# Reading a nanobody's interface with ferrous iron transport protein A

The target is ferrous iron transport protein A from Saprospirales, possibly one domain of it: MRLNNYSMHLLQLKKNESARIVDYLDKELASRLLTLGLLPETKLTYIRKAPFGGAHYIKFNGHAIALRENEALSIIIEKI

The starting binder is a nanobody (VHH): QVQLQESGGGLVQAGGSLRLSCAASGRISSFNFMGWYRQAPGKERELVATITRDGDAVYADSVRGRFTIARDNAKNTVYLQMNSLNPEDTAVYYCNAYRARTRRYPSQSYWGQGTQVTVSS

Folding the sequences together gives this model.
């Protein structure tokens, strides 16, 4: 079974692509996201990179959320 | 149990280059992600670069265009080529490898012990 070969970084998603969270490469860097409810199996949509700084915007549960660069880099996903 | 050993750190003047190596005790083709993190004193650990099994790389904005991650499956080694170094790159650099869950094993994450990089002006 090769399902894990479809795992990718969040930042490989293109604008408006949706994905399911699989895991975090570094759970300490992701602690805020876990508190917000961005858990494994959560569905998200990639919106855009901020025009300034390193923030990345995603949508989940109807809300736009800004991810810090370290947080975004730690997210492992599978495309939907 | 997989072991990761970093090498190639050291002291270098600003503008210089270093190449870090991360040798794995197992075949690196079995890891879904390999990467480099760094941590400077008093700062949060940050992800610098990662590379997938298929060779797709992502980089932190602070190193994009200056650092290149590469893998050599024949040598079971992942490299970080660091060019145009500046004092803000001073940190301990850690290698990381991630293997996704299978039916028999949970997901696994492995860390090296770190190698110091010091960039002087």

Residues are numbered sequentially along each chain, not by an antibody scheme. The site spans the target's N-terminal stretch from M1 to Q12, the segment from V22 to L29, and residues between R68 and I76. The nanobody meets it with all three CDR loops and part of its framework.

All structures and effects on binding here are computed, so however believable they look, none has been measured. Each mutant is made from the best design so far and compared with it.

## CDR1 and CDR3

What does F33->T do in the binder's CDR1? It is expected to hurt badly, and F33 stays. The phenyl ring lies against target S7, M8, H9, L25 and I76, whereas threonine reaches only H9. A short, partly polar side chain probably cannot cover this patch.

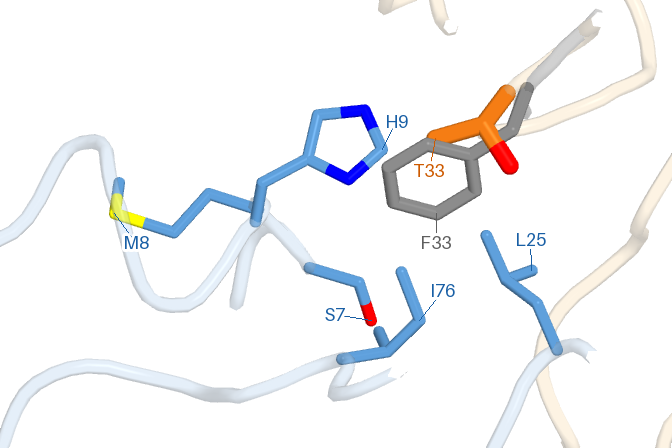
F33->T beside target S7, M8, H9, L25 and I76, with the old side chain gray, the new one orange and target residues blue. Throughout, dashed lines are the polar contacts of just the one model drawn; the text counts only contacts that most of the models share.

How does the binder fare with T102->N and R103->I in CDR3? The pair is expected to help, and this mutant becomes the best design so far. Position 102 has no lasting contact with the target either way. R103 rests on target M1, which isoleucine only grazes, while the binder's Y37 gains contact with target L29. These shifts do not clearly explain the gain, and neither change can be credited alone.

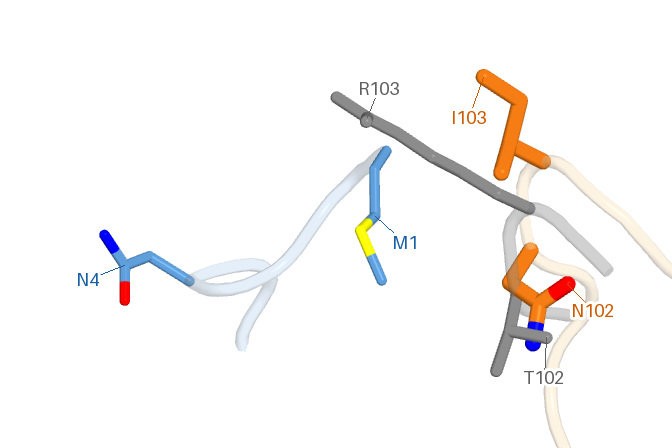
R103->I and T102->N, with target M1 and N4.

## CDR2 and position 107

What follows from D54->V in CDR2? Predicted binding is about the same, so the change is not kept. Neither aspartate nor valine makes steady contact with the target, which may be why trading a charge for a hydrophobic group matters so little.

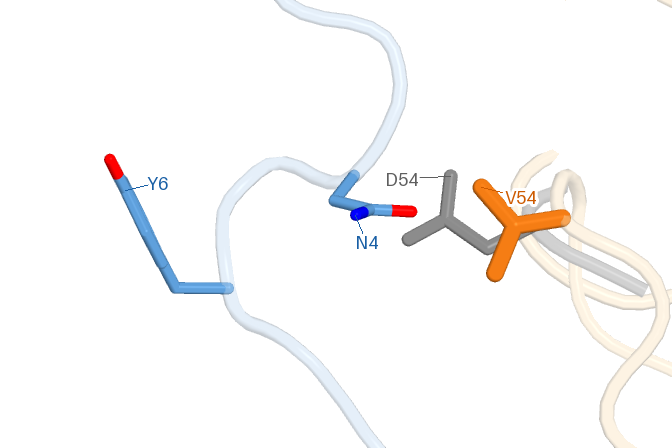
D54->V, with target N4 and Y6.

What about D56->E with V58->R, both in CDR2? Together they are expected to hurt severely, and both are dropped. Beforehand, the binder's D56 hydrogen-bonds to target Q12, and its V58 sits against target H9 and L11. The mutant has no reliable binding arrangement, so its contacts cannot be read. A long, charged arginine may suit valine's place poorly, but this pair cannot establish that.

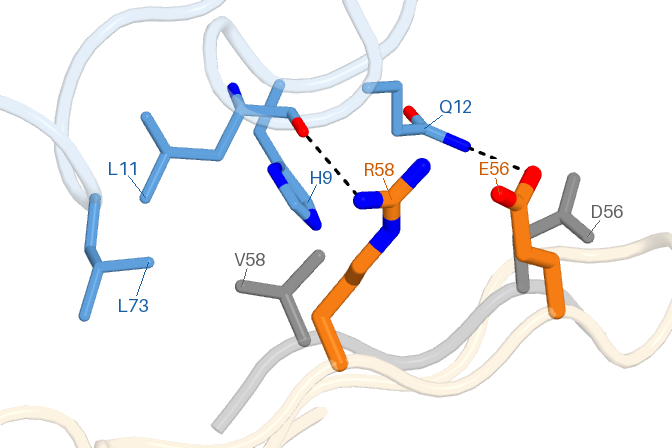
V58->R and D56->E, with target H9, L11, Q12 and L73.

What happens when T52->F in CDR2 accompanies S107->R in CDR3? This mutant is expected to hurt binding greatly and is set aside. The binder's T52 only brushes target Q12, while its S107 hydrogen-bonds to target D23. Arginine could in principle pair with that aspartate, yet no dependable complex emerges. Both replacements are much larger, so crowding at either position is possible.

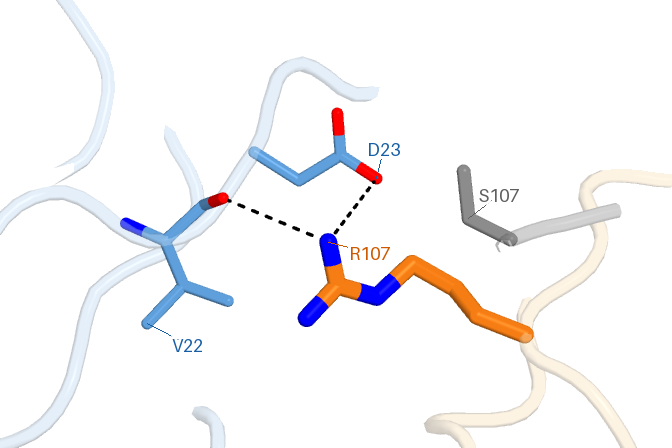
S107->R, with target V22 and D23.

And D56->E by itself? It is expected to make little difference, and aspartate is retained. The longer glutamate gives up the hydrogen bond to target Q12 and only skims target H9 and Q12. That bond therefore seems dispensable here, which points to V58->R, alone or in combination, as the trouble in the earlier pair.

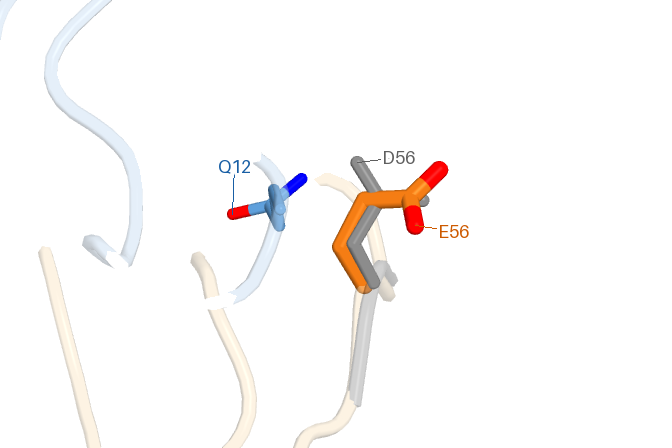
D56->E, with target Q12.

## The patch around target H9

What comes of F33->Y in CDR1 with Y59->F in CDR2? The changes are expected to hurt a great deal, and neither is kept. The binder's Y33 still covers target H9, L25 and I76, and now hydrogen-bonds to target S7 and the backbone of S7 and M8. However, the binder's D56 loses its bond to target Q12, and its Y98 leaves target I76. Position 59 has only glancing contacts either way. Accommodating the new hydroxyl may displace the binder, though the two changes are not separated.

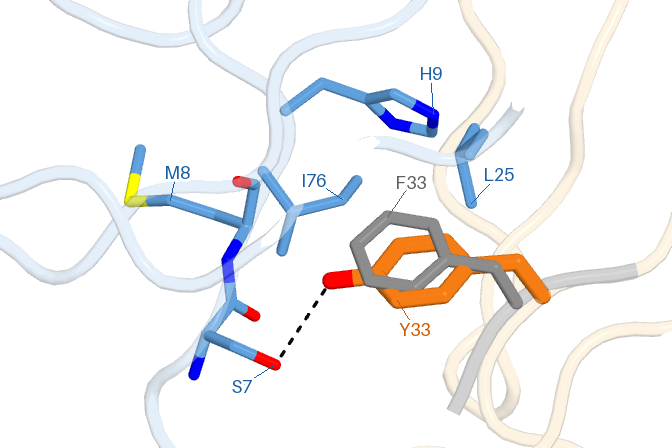
F33->Y, with target S7, M8, H9, L25 and I76.

How does F33->L fare alone? It is expected to hurt sharply, so phenylalanine remains. Of the ring's partners, leucine keeps only target I76. The binder's N32 picks up target S7, but its Y37 loses target D26, and its R45 loses both a salt bridge to target E28 and a backbone hydrogen bond to target N70. Hydrophobicity alone is apparently insufficient, and the ring's shape may help seat the framework too.

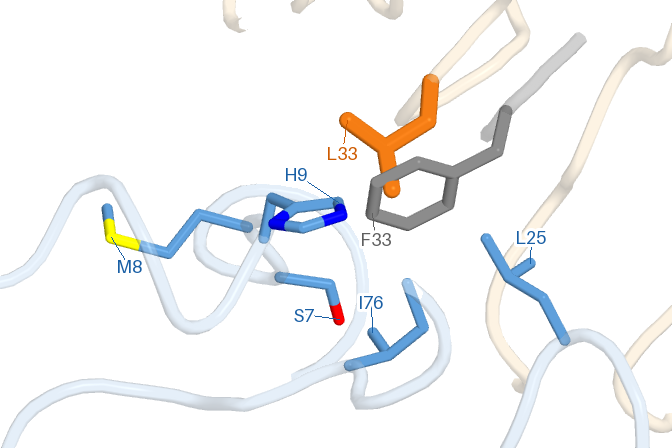
F33->L, with target S7, M8, H9, L25 and I76.

What if F33->L is combined with S107->Y in CDR3? Again the mutant is expected to hurt heavily, and it is discarded. The changes remove the ring beside target H9 and the serine that bonds to target D23, and the binder cannot be placed with confidence. Since F33->L is damaging alone, this says little about tyrosine at 107.

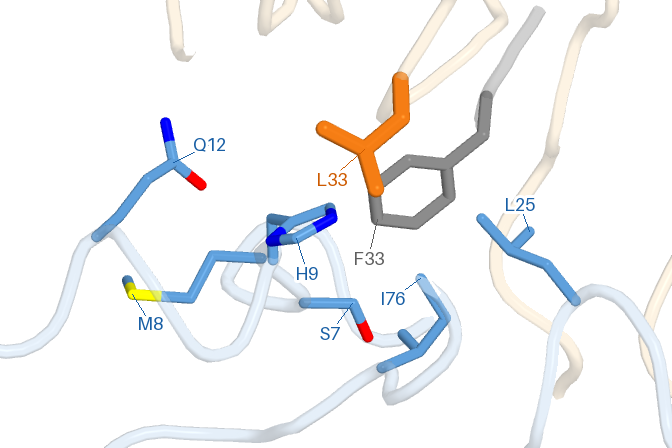
F33->L, with target S7, M8, H9, Q12, L25 and I76.

How do V58->D in CDR2 and S107->Y work together? They are expected to hurt badly, leaving the best design so far as it is. No trustworthy complex is predicted. Aspartate puts a charge where valine meets target H9 and L11, and tyrosine puts a bulky ring where serine bonds to target D23. Either could be responsible.

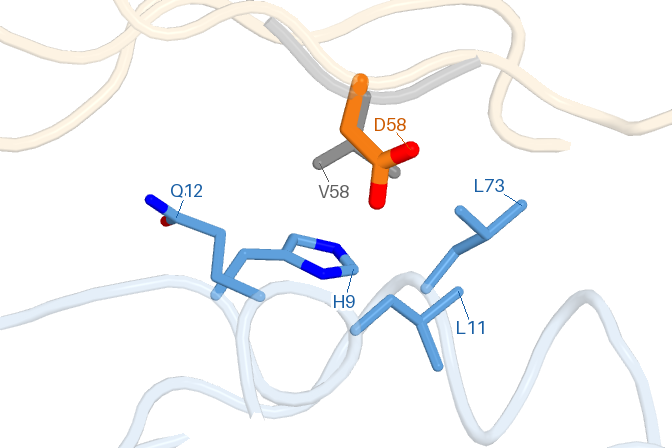
V58->D laid onto the earlier design's pose, with target H9, L11, Q12 and L73.

What is the effect of F33->I with Y59->L? This pair is expected to hurt by a wide margin and is not carried forward. Isoleucine reaches target M8, H9 and I76 but misses S7 and L25, and the binder's L59 loses tyrosine's faint contact with target L73. The binder's N32 gains target S7, and its D56 and V58 make new contacts with target Q12. Meanwhile its Y37 loses target D26 and L29, and its R45 loses target E28. The resemblance to F33->L suggests the missing ring matters, although Y59->L may contribute.

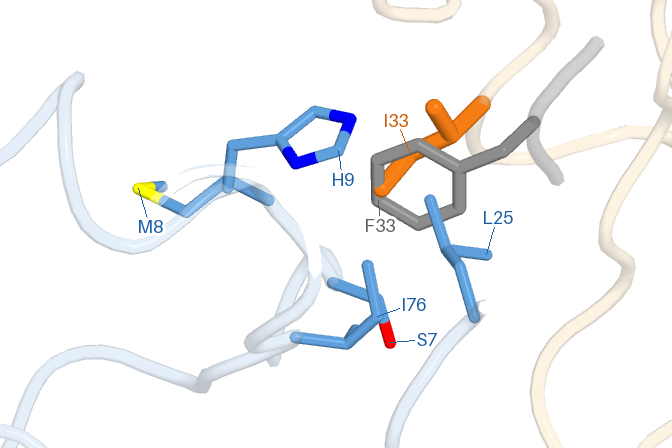
F33->I, with target S7, M8, H9, L25 and I76.

## Around target D23 and the N-terminal stretch

What does Y98->H do in CDR3? It is expected to help, making this mutant the best design so far. Histidine keeps tyrosine's hydrogen bond to target D23 and its contact with L25, but no longer presses against D23 or I76. The binder's T50 now reaches target L25, and its R101 meets target V22 and forms a backbone hydrogen bond with D23. The salt bridge from binder E44 to target R68 is lost. The smaller ring may let neighboring residues settle closer while preserving the polar link.

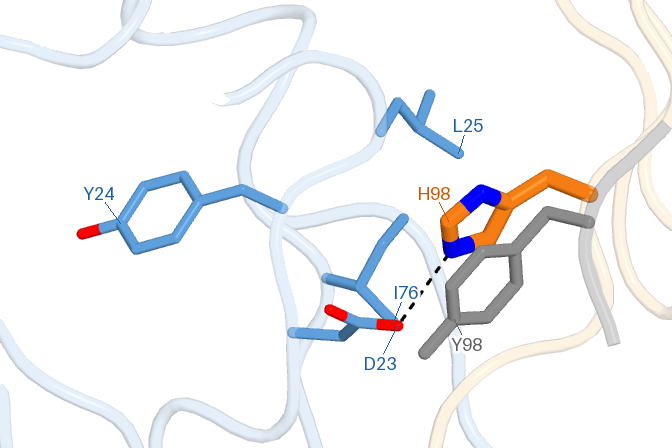
Y98->H, with target D23, Y24, L25 and I76.

Where do F33->G in CDR1 and S107->T in CDR3 lead? They are expected to hurt severely, and both are left behind. Glycine removes the whole side chain from the patch around target H9, and no convincing complex results. The binder's S107 has only marginal contact with target D23 at this stage. Given the other results at 33, glycine is the likelier cause, though threonine is not tested alone.

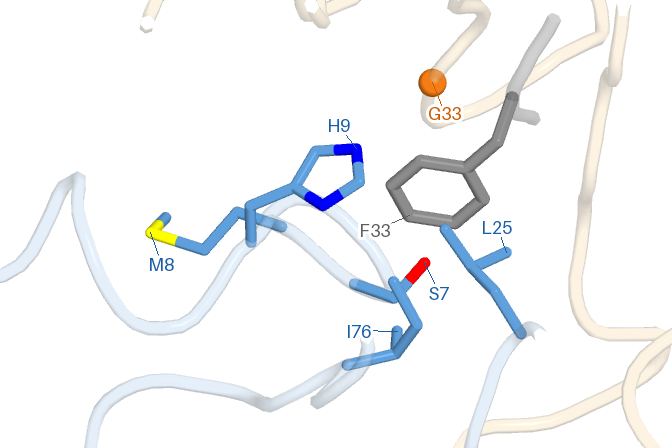
F33->G, with target S7, M8, H9, L25 and I76.

What happens with R53->G in CDR2 and A100->V in CDR3? The combination is expected to help and is adopted as the best design so far. Neither residue at 53 holds a steady target contact. Alanine at 100 just grazes target S7 and D23, whereas valine rests against D23 and makes a backbone-to-backbone hydrogen bond with target N4. The binder's R101 moves from target V22 and D23 to M1, its Y105 also meets M1, and its E44 regains target R68. Valine may help align CDR3 with the target's N-terminal stretch, but glycine's share of the gain is unknown.

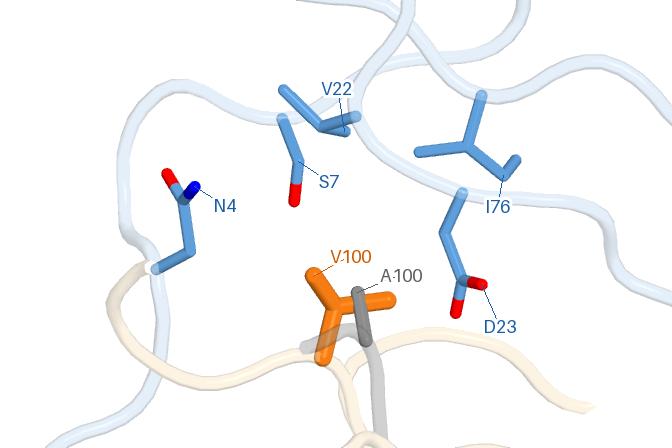
A100->V, with target N4, S7, V22, D23 and I76.

What about F33->E in CDR1 with D56->H in CDR2? These changes are expected to hurt greatly, so neither is retained. The binder loses its ring against target M8, L25 and I76 and the aspartate that bonds to target Q12, and its placement becomes uncertain. Burying glutamate against a largely nonpolar patch is probably costly, though histidine's effect cannot be separated.

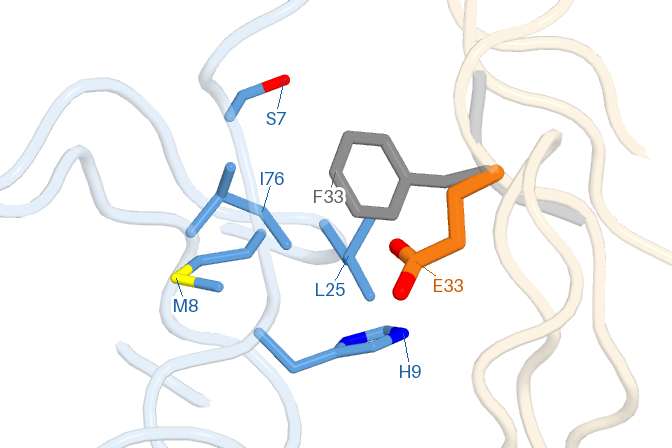
F33->E laid onto the earlier design's pose, with target S7, M8, H9, L25 and I76.

How does the binder respond to D56->E in CDR2 with V100->P in CDR3? The pair is expected to hurt, and the best design so far stands. Glutamate still touches target Q12 but without the hydrogen bond. Proline meets target I76 and loses valine's contact with D23 and backbone bond to N4. The binder's N32 and R99 leave target L3, and its R101 returns from target M1 to V22 and D23. D56->E is neutral in an earlier design, so proline, which has no backbone NH to donate, is the likelier cause.

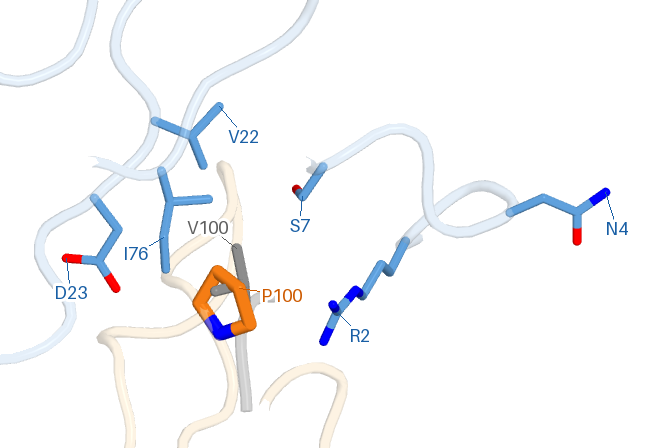
V100->P, with target R2, N4, S7, V22, D23 and I76.

What do T50->H in CDR2 and R101->L in CDR3 bring? They are expected to hurt heavily and are not kept. Histidine still lies against target H9 and L25 but lacks threonine's hydrogen bond to H9. Leucine gives up arginine's contact with target M1 and only brushes Y6. The binder's N32 and V100 trade their bonds to the backbone of target N4 for contacts with Y6, and its Y105 loses target M1. The N-terminal stretch seems to slip out of register, though either change could cause this.

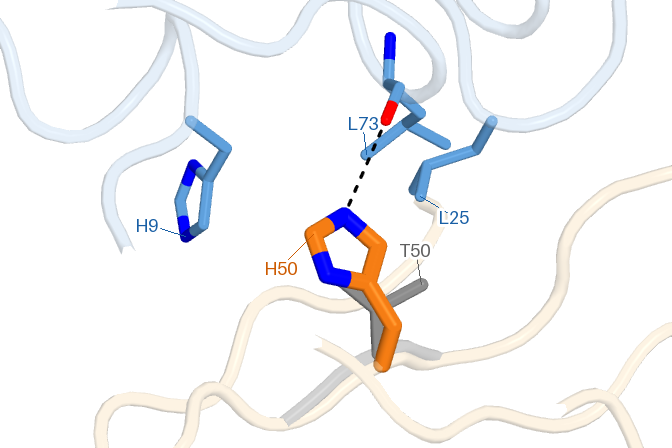
T50->H, with target H9, L25 and L73.

## The whole interface

The best design overall carries R53->G, Y98->H, A100->V, T102->N and R103->I. It is predicted to bind far better than the start, with a confidently modelled interface.

Its sequence is: QVQLQESGGGLVQAGGSLRLSCAASGRISSFNFMGWYRQAPGKERELVATITGDGDAVYADSVRGRFTIARDNAKNTVYLQMNSLNPEDTAVYYCNAHRVRNIRYPSQSYWGQGTQVTVSS

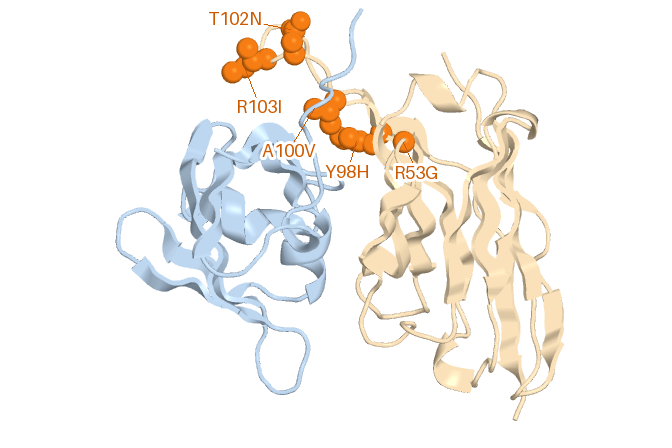
The final complex, with the target pale blue, the binder pale orange and side chains that differ from the start as orange spheres.

The predictions most clearly favor phenylalanine at binder position 33, covering target S7, M8, H9, L25 and I76. Every mutant that replaces it fares much worse, and threonine and leucine do so alone. Nearby, they favor compact side chains: T50 hydrogen-bonding to target H9, and nonpolar V58 against target H9 and L73.

In CDR3, they favor histidine at 98, bonding to target D23, with a small serine at 107 sharing that partner. Valine at 100 pairs its backbone with target N4, while binder R101 and Y105 rest on target M1. The framework adds modelled salt bridges from binder E44, R45 and D61 to target R68, D26 and K49 respectively, though no mutant changes these positions. Binder position 54 tolerates valine, and 56 tolerates glutamate.

The predictions argue against losing the phenyl ring at 33. On weaker evidence from paired changes, they also disfavor charge at 58, bulk at 107, proline at 100, and changes that pull CDR3 away from the target's N-terminal residues.